User: A cysteine sits on a helix in the middle of this binding site, which belongs to a bacteriophage protein from Enterobacteriaceae.

The target: MGLDIYIETQPKNDLNNDASRKKVAYFRKFNALFGWMERNVGEVKNCELLELTMNDICALKAHLMHMNESNCEEYLPTCEGFFFGSQEYDEGYWHDVGELKKLVEELIKNHDFHNNRLTFCAWW

The starting 68-residue minibinder: QTIEEVEEEIEEQQEILERILEIFREAIEDGDVDDPEVESFREILVDFFVYFALLRFELRRLRRKEAQ

Predicted complex (target, then binder):
């Protein structure tokens, strides 16, 4: 029970084929990312896909590169939700931030946004 | 910087981005690009989108301060 976040990719010419869908990342109770998506991308609906564009990933990169322990609440505040996890900027939060930074850099360098759909999906 | 100054910069940069996207689309359609040129265009887009995100973030900050 609780917030699960999936980042997935799928070829745009094969969206009706579940076998072509690939998981690129998973986060458990990273509620700050949930909140970021709502503020910067669009409404997050339970178990529904939210498409992420190159612009969205670059926005995430921009915010991550400017944040630190002193200003993180301004860039990536935690948010409340039913079983969303801790609202503290603790070791778990910074672990997830580190993994998110790696994901963002990989996507910017290697993901073909033109031919592949990238999606965010939250379950709670 | 003021809210108006940031809004004007955002509008200017959006117009520039639209022109660049049009140029790249035309070059692809004409077959005038190679892999190094595609990679260079990707880098240009990344730089523009990062800058747009920072401008929009600053605009949000300025509007919050004005509302206080």
């Amino acid at each position: 029970m609780g917030l699960d976040i999936y980042i997935e990719t799928q070829p745009k010419n094969d969206l009706n084929n579940d076998a072509s869908r690939k998981k690129v990342a998973y986060f458990r109770k990273f509620n700050a990312l949930f909140g970021w998506m709502e503020r910067n991308v669009g409404e997050v609906k339970n178990c529904e896909l939210l498409e992420l564009t190159m612009n969205d990933i670059c926005a995430l990169k921009a915010h991550l590169m400017h944040m630190n322990e002193s200003n993180c609440e301004e860039y990536l505040p935690t948010c409340e939700g039913f079983f969303f996890g801790s609202q503290e900027y603790d070791e778990g939060y910074w672990h997830d931030v580190g993994e998110l930074k790696k994901l963002v850099e990989e996507l910017i360098k290697n993901h073909d946004f033109h031919n592949n759909r990238l999606t965010f999906c939250a379950w709670w | 910087q003021t809210i108006e100054e940031v809004e004007e910069e955002i509008e200017e940069q959006q117009e520039i981005l639209e022109r660049i996207l049009e140029i790249f689309r035309e070059a692809i359609e004409d077959g005038d690009v190679d892999d190094p040129e595609v990679e260079s265009f990707r880098e240009i887009l990344v730089d523009f989108f990062v800058y747009f995100a920072l401008l929009r973030f600053e605009l949000r900050r300025l509007r919050r301060k004005e509302a206080q």

How do they meet?

Advisor: All structures and binding effects here are computed, with nothing measured in an assay. The binder's second helix lays Val46, Phe49 and Val50 against that cysteine, target Cys58. Binder Ala53, Leu54 and Phe57 extend this nonpolar strip, with arginines at either end.

User: Which binds more tightly, the starting binder or a design with R25Y and F49Y?

Advisor: The new design is predicted to, and becomes the current lead. On the binder's first helix, Arg25 has no lasting contact, whereas Tyr25 rests against target His114. Binder Tyr49 keeps the phenylalanine's contacts with target Met54, Asn55 and Cys58 while adding a hydroxyl. Either mutation could be responsible.

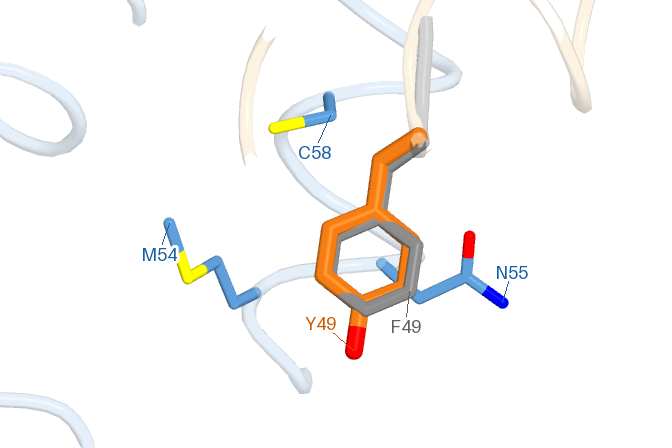
F49Y is shown beside target Met54, Asn55 and Cys58, with the old side chain gray, the new one orange and target residues blue. The close-ups each come from a single predicted structure, whose polar contacts are dashed; the text goes by what most predictions agree on, which may be fewer bonds.

User: Imagine the current lead with Y49F and A53G. How does its affinity compare?

Advisor: Predicted affinity is far lower. Binder Phe49 touches the same residues as the tyrosine, but Gly53 trades alanine's packing against target Ala59 for a backbone hydrogen bond to target His63. Binder Val46 and Val50 also lose touch with target Cys58, suggesting a loosened central patch.

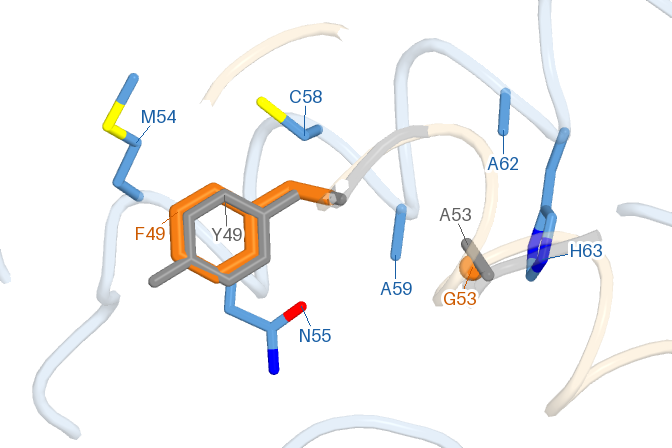
Y49F and A53G are shown with target Met54, Asn55, Cys58, Ala59, Ala62 and His63.

User: Does F52L enhance binding?

Advisor: Yes, in the prediction, and this design becomes the current lead. Neither phenylalanine nor leucine at this second-helix position steadily touches the target, so the contacts do not explain the gain.

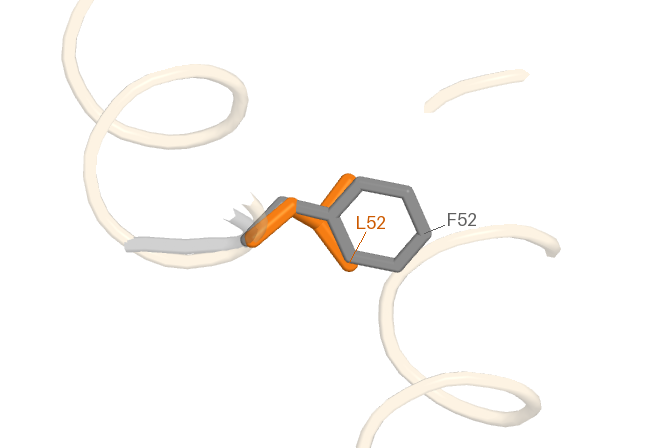
F52L is shown with no target residue close enough to draw.

User: How would you rate A53G alone?

Advisor: Most likely harmful to predicted binding. Binder Gly53 again exchanges contact with target Ala59 for a backbone bond to target His63. Binder Arg56 gains a hydrogen bond to target Asn55, while binder Arg61 loses its salt bridge to target Glu74. Alanine's methyl probably both fits the surface and steadies the helix.

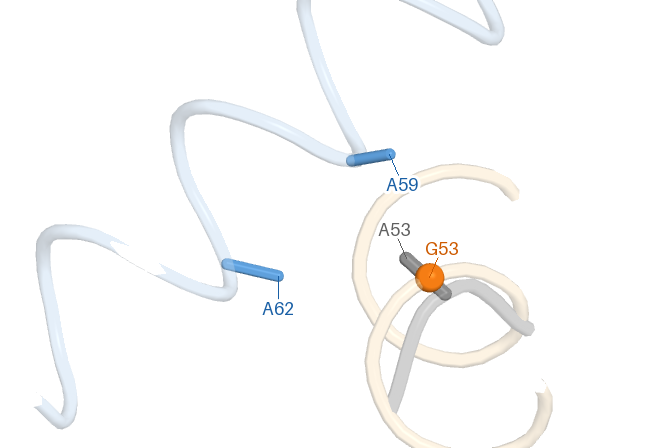
A53G is shown beside target Ala59 and Ala62.

User: True or false: Y25R with Y49R strengthens binding.

Advisor: False; modelled binding gets far weaker. Binder position 25 loses target His114. Binder Arg49 still lies against target Met54 and Cys58 and hydrogen bonds to Asn55, but a flexible, charged chain may cover that patch less well than a ring. The two effects cannot be separated.

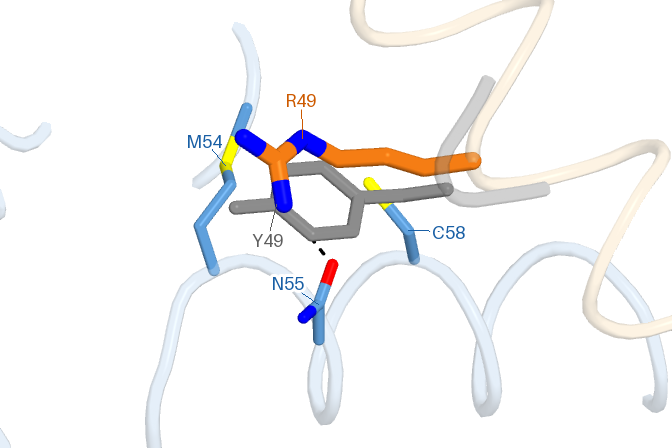
Y49R is shown with target Met54, Asn55 and Cys58.

User: Does a design with V46Y and L54H lose affinity?

Advisor: Yes, a large loss is predicted. In the current lead, binder Val46 nestles among target Cys58, Lys61 and Ile108, and binder Leu54 meets target Ala62 and His66. The variant cannot be placed reliably, so crowding by tyrosine and a poor fit for the more polar histidine are only possibilities.

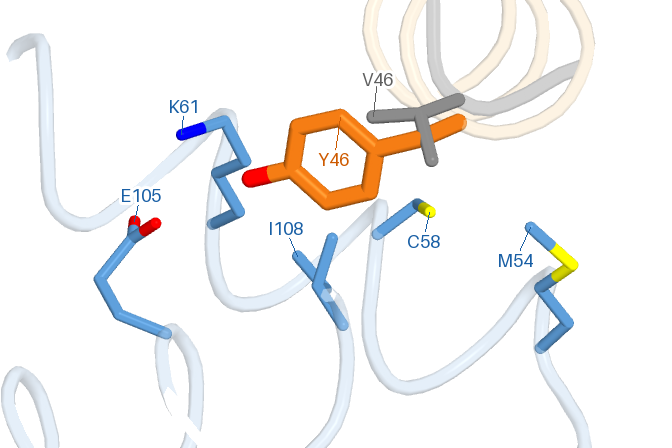
V46Y is laid onto the earlier design's pose, near target Met54, Cys58, Lys61, Glu105 and Ile108.

User: Which binds more tightly, the current lead or a design with Q13T and F24Y?

Advisor: The new design, by prediction, and it takes over as the current lead. Both positions lie on the binder's first helix, without persistent target contacts before or after. Binder Arg56 gains a hydrogen bond to target Asn55, so the benefit may be indirect, and neither mutation can claim it alone.

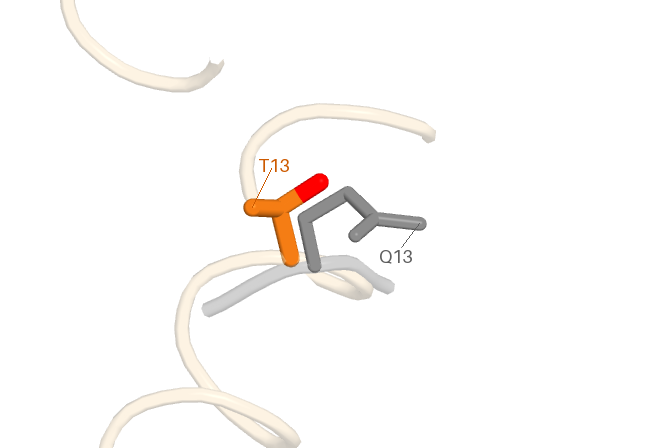
Q13T is shown with no target residue within drawing range.

User: Suppose only R42K changes. What happens to affinity?

Advisor: It is expected to stay comparable, and the current lead stands. Binder Arg42, on the second helix, hydrogen bonds to the backbone of target Leu107, Ile108 and His111, where a helix ends. Lysine bonds to the backbone of target Ile108 and Lys109 instead. Either positive donor plausibly suits the carbonyls exposed there.

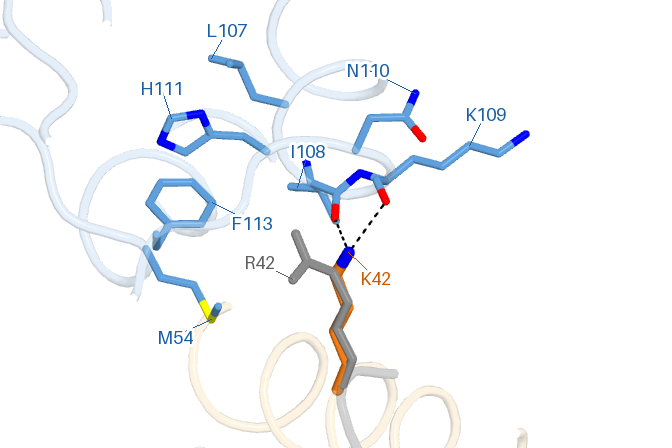
R42K is shown near target Leu107, Ile108, Lys109 and His111.

User: Does R42K with F57I enhance binding?

Advisor: No, it reduces computed binding. Binder Lys42 reaches the backbone of target Ile108 and His111. Binder Phe57 lies against target His63, Glu74 and Tyr75, whereas isoleucine swaps Glu74 for Ala62. Contacts shift elsewhere too, including a new salt bridge from binder Arg64 to target Glu74. Since R42K alone looks neutral, suspicion falls on F57I.

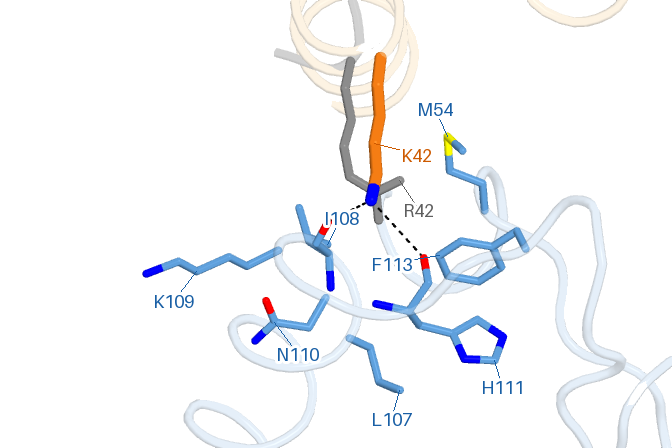
R42K is shown with target residues including Ile108 and His111.

User: How does F57I rate by itself?

Advisor: Most likely harmful, the prediction says. Binder Ile57 again meets target Ala62, His63 and Tyr75. Binder Ile28 picks up target His114, and binder Arg61 hydrogen bonds to target Tyr75, but binder Val46, Val50 and Arg56 lose target Lys61, Ala62 and Asn55, respectively. The flat ring seems to seat the helix better than a branched chain.

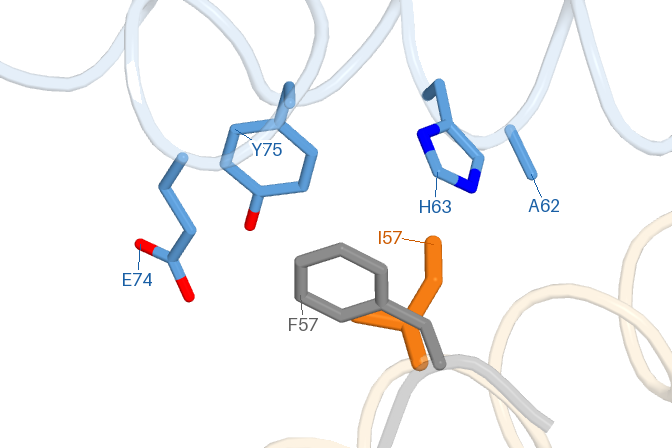
F57I is shown beside target Ala62, His63, Glu74 and Tyr75.

User: True or false: R42K with R61A strengthens binding.

Advisor: False; predicted binding is essentially unchanged, so neither is kept. Binder Lys42 bonds to the backbone of target Ile108 and Lys109, while binder Ala61 gives up the salt bridge to target Glu74. That bridge appears dispensable, perhaps because water competes for charges at the interface edge.

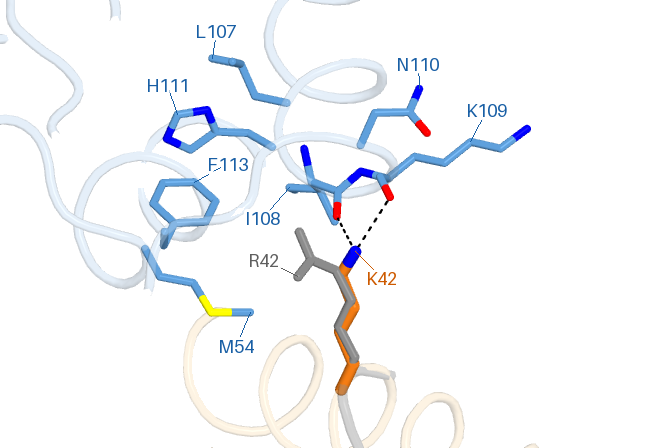
R42K is shown near target Ile108, Lys109 and their neighbours.

User: Does E39Q with R42K lose affinity?

Advisor: No, modelled affinity is preserved, and the current lead stays. Binder position 39, early in the second helix, has no regular target partner with or without its charge. Binder Lys42 again finds the backbone of target Ile108 and Lys109.

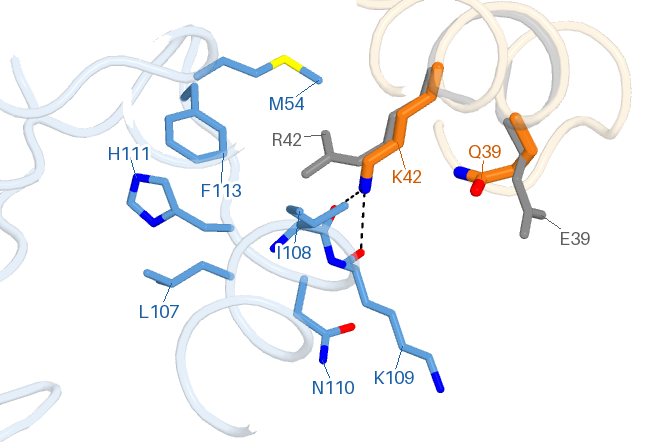
R42K and E39Q are shown with target Leu107, Ile108, Lys109 and His111.

User: Which holds the target more tightly, the F48E design or the current lead?

Advisor: Neither; they look equivalent in the prediction, so the mutation is left out. Neither side chain at this second-helix position makes a stable target contact. The bond from binder Arg56 to target Asn55 disappears, suggesting it is not essential.

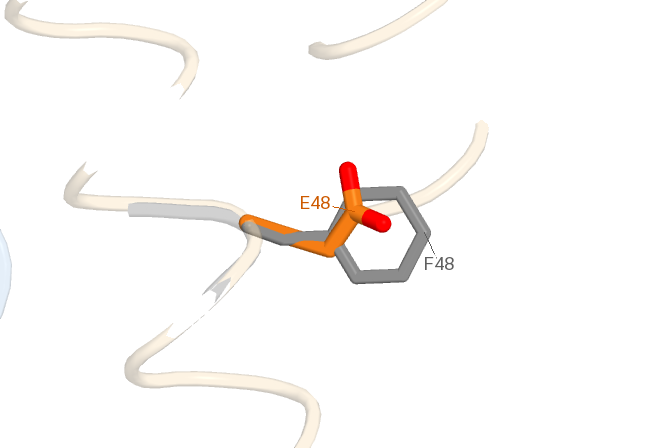
F48E is shown with no target residue near enough to include.

User: Imagine Y49A with L52E. How does affinity compare?

Advisor: It is computed to be far lower. Binder Ala49 retains target Cys58 but loses Met54 and Asn55, while binder position 52 only grazes target Asn55 either way. Binder Ile28 gains target His114, but binder Val46 and Arg56 lose target Lys61 and Asn55, respectively. Removing the ring is a plausible cause, though the new charge may contribute.

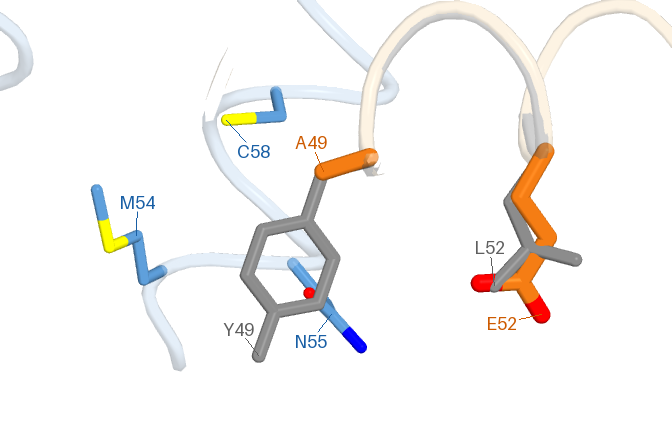
Y49A and L52E are shown beside target Met54, Asn55 and Cys58.

User: Does V46L with V50D enhance binding?

Advisor: No, predicted binding falls sharply. In the current lead, both binder valines touch target Cys58 and Lys61, with Val46 also reaching target Ile108 and Val50 target Ala62. The variant has no trustworthy bound arrangement. Burying aspartate is probably costly, and leucine may be too large.

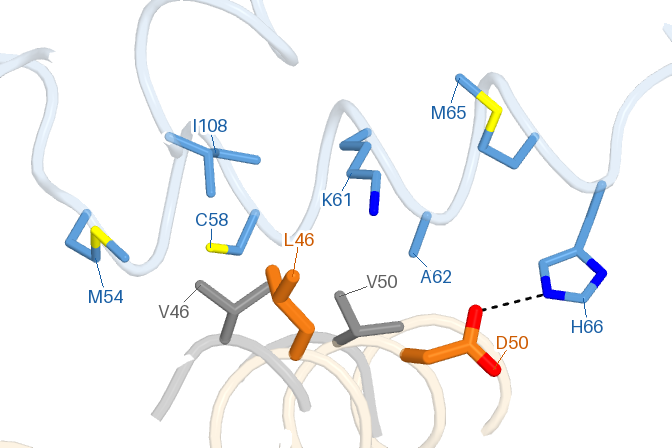
V46L and V50D are shown with target residues including Cys58, Lys61, Ala62 and Ile108.

User: How would you rate R42E with F57Y?

Advisor: Very harmful to expected binding, with the variant's placement too uncertain to read contacts from. Glutamate cannot donate the hydrogen bonds that binder Arg42 gives the target backbone. Tyrosine also adds a hydroxyl where binder Phe57 meets target His63, Glu74 and Tyr75, and its share of the loss is unknown.

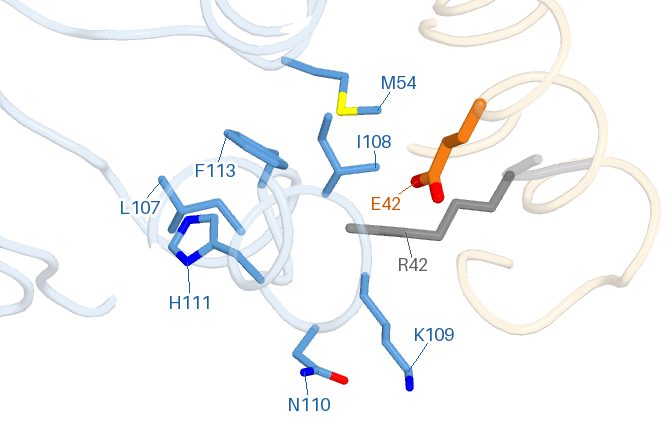
R42E is shown near target Leu107, Ile108 and His111.

User: True or false: I44R strengthens binding.

Advisor: False; computed binding is about the same, and the current lead remains. Neither isoleucine nor arginine at this second-helix position consistently reaches the target, which may explain the tolerance.

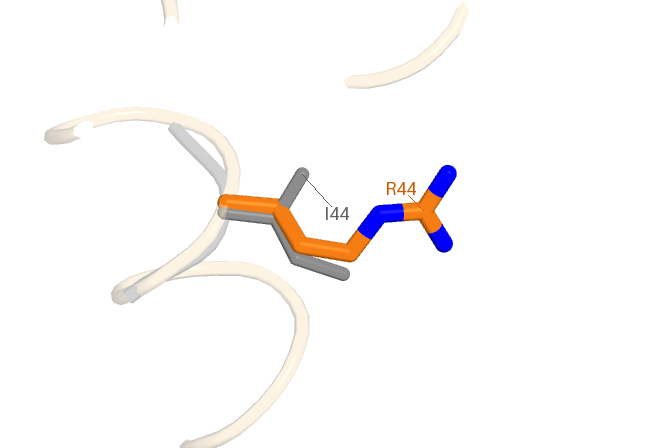
I44R is shown with no target residue close enough to appear.

User: Which design comes out best overall?

Advisor: The one carrying Q13T, F24Y, R25Y, F49Y and F52L. It is predicted to bind far better than the start, with a confidently modelled interface.

Its sequence: QTIEEVEEEIEETQEILERILEIYYEAIEDGDVDDPEVESFREILVDFYVYLALLRFELRRLRRKEAQ

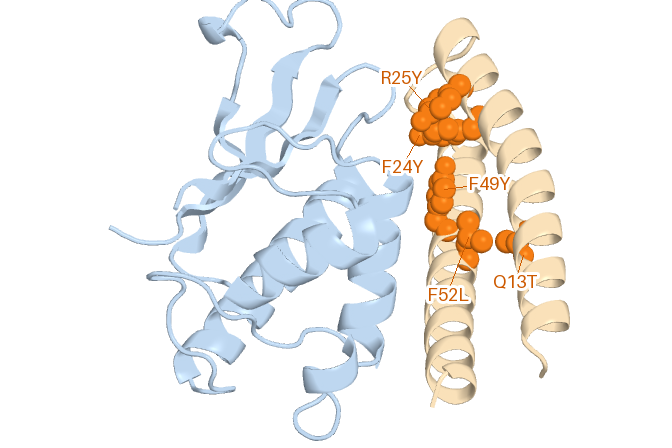
The final complex is shown with the target pale blue, the binder pale orange and side chains that differ from the start as orange spheres.

User: What does this target want from a binder?

Advisor: The predictions favor a helix with a closely fitted nonpolar face. On the binder, that means valines at 46 and 50 and an aromatic ring at 49, probably tyrosine, around target Cys58. The face continues with binder Ala53 against target Ala59, binder Leu54 against target Ala62 and His66, and binder Phe57 beside target Tyr75. Binder position 42 takes arginine or lysine to meet the target backbone near Ile108, and binder Tyr25 may help by covering target His114.

They disfavor glycine at binder position 53 and isoleucine at 57. Judging only from paired mutations, they also caution against bulk at 46, acidic residues at 42 or 50, histidine at 54, and losing the ring at 49. Binder positions 39, 44, 48 and 61 tolerate the changes tried, so the predictions leave more freedom there than along the nonpolar face.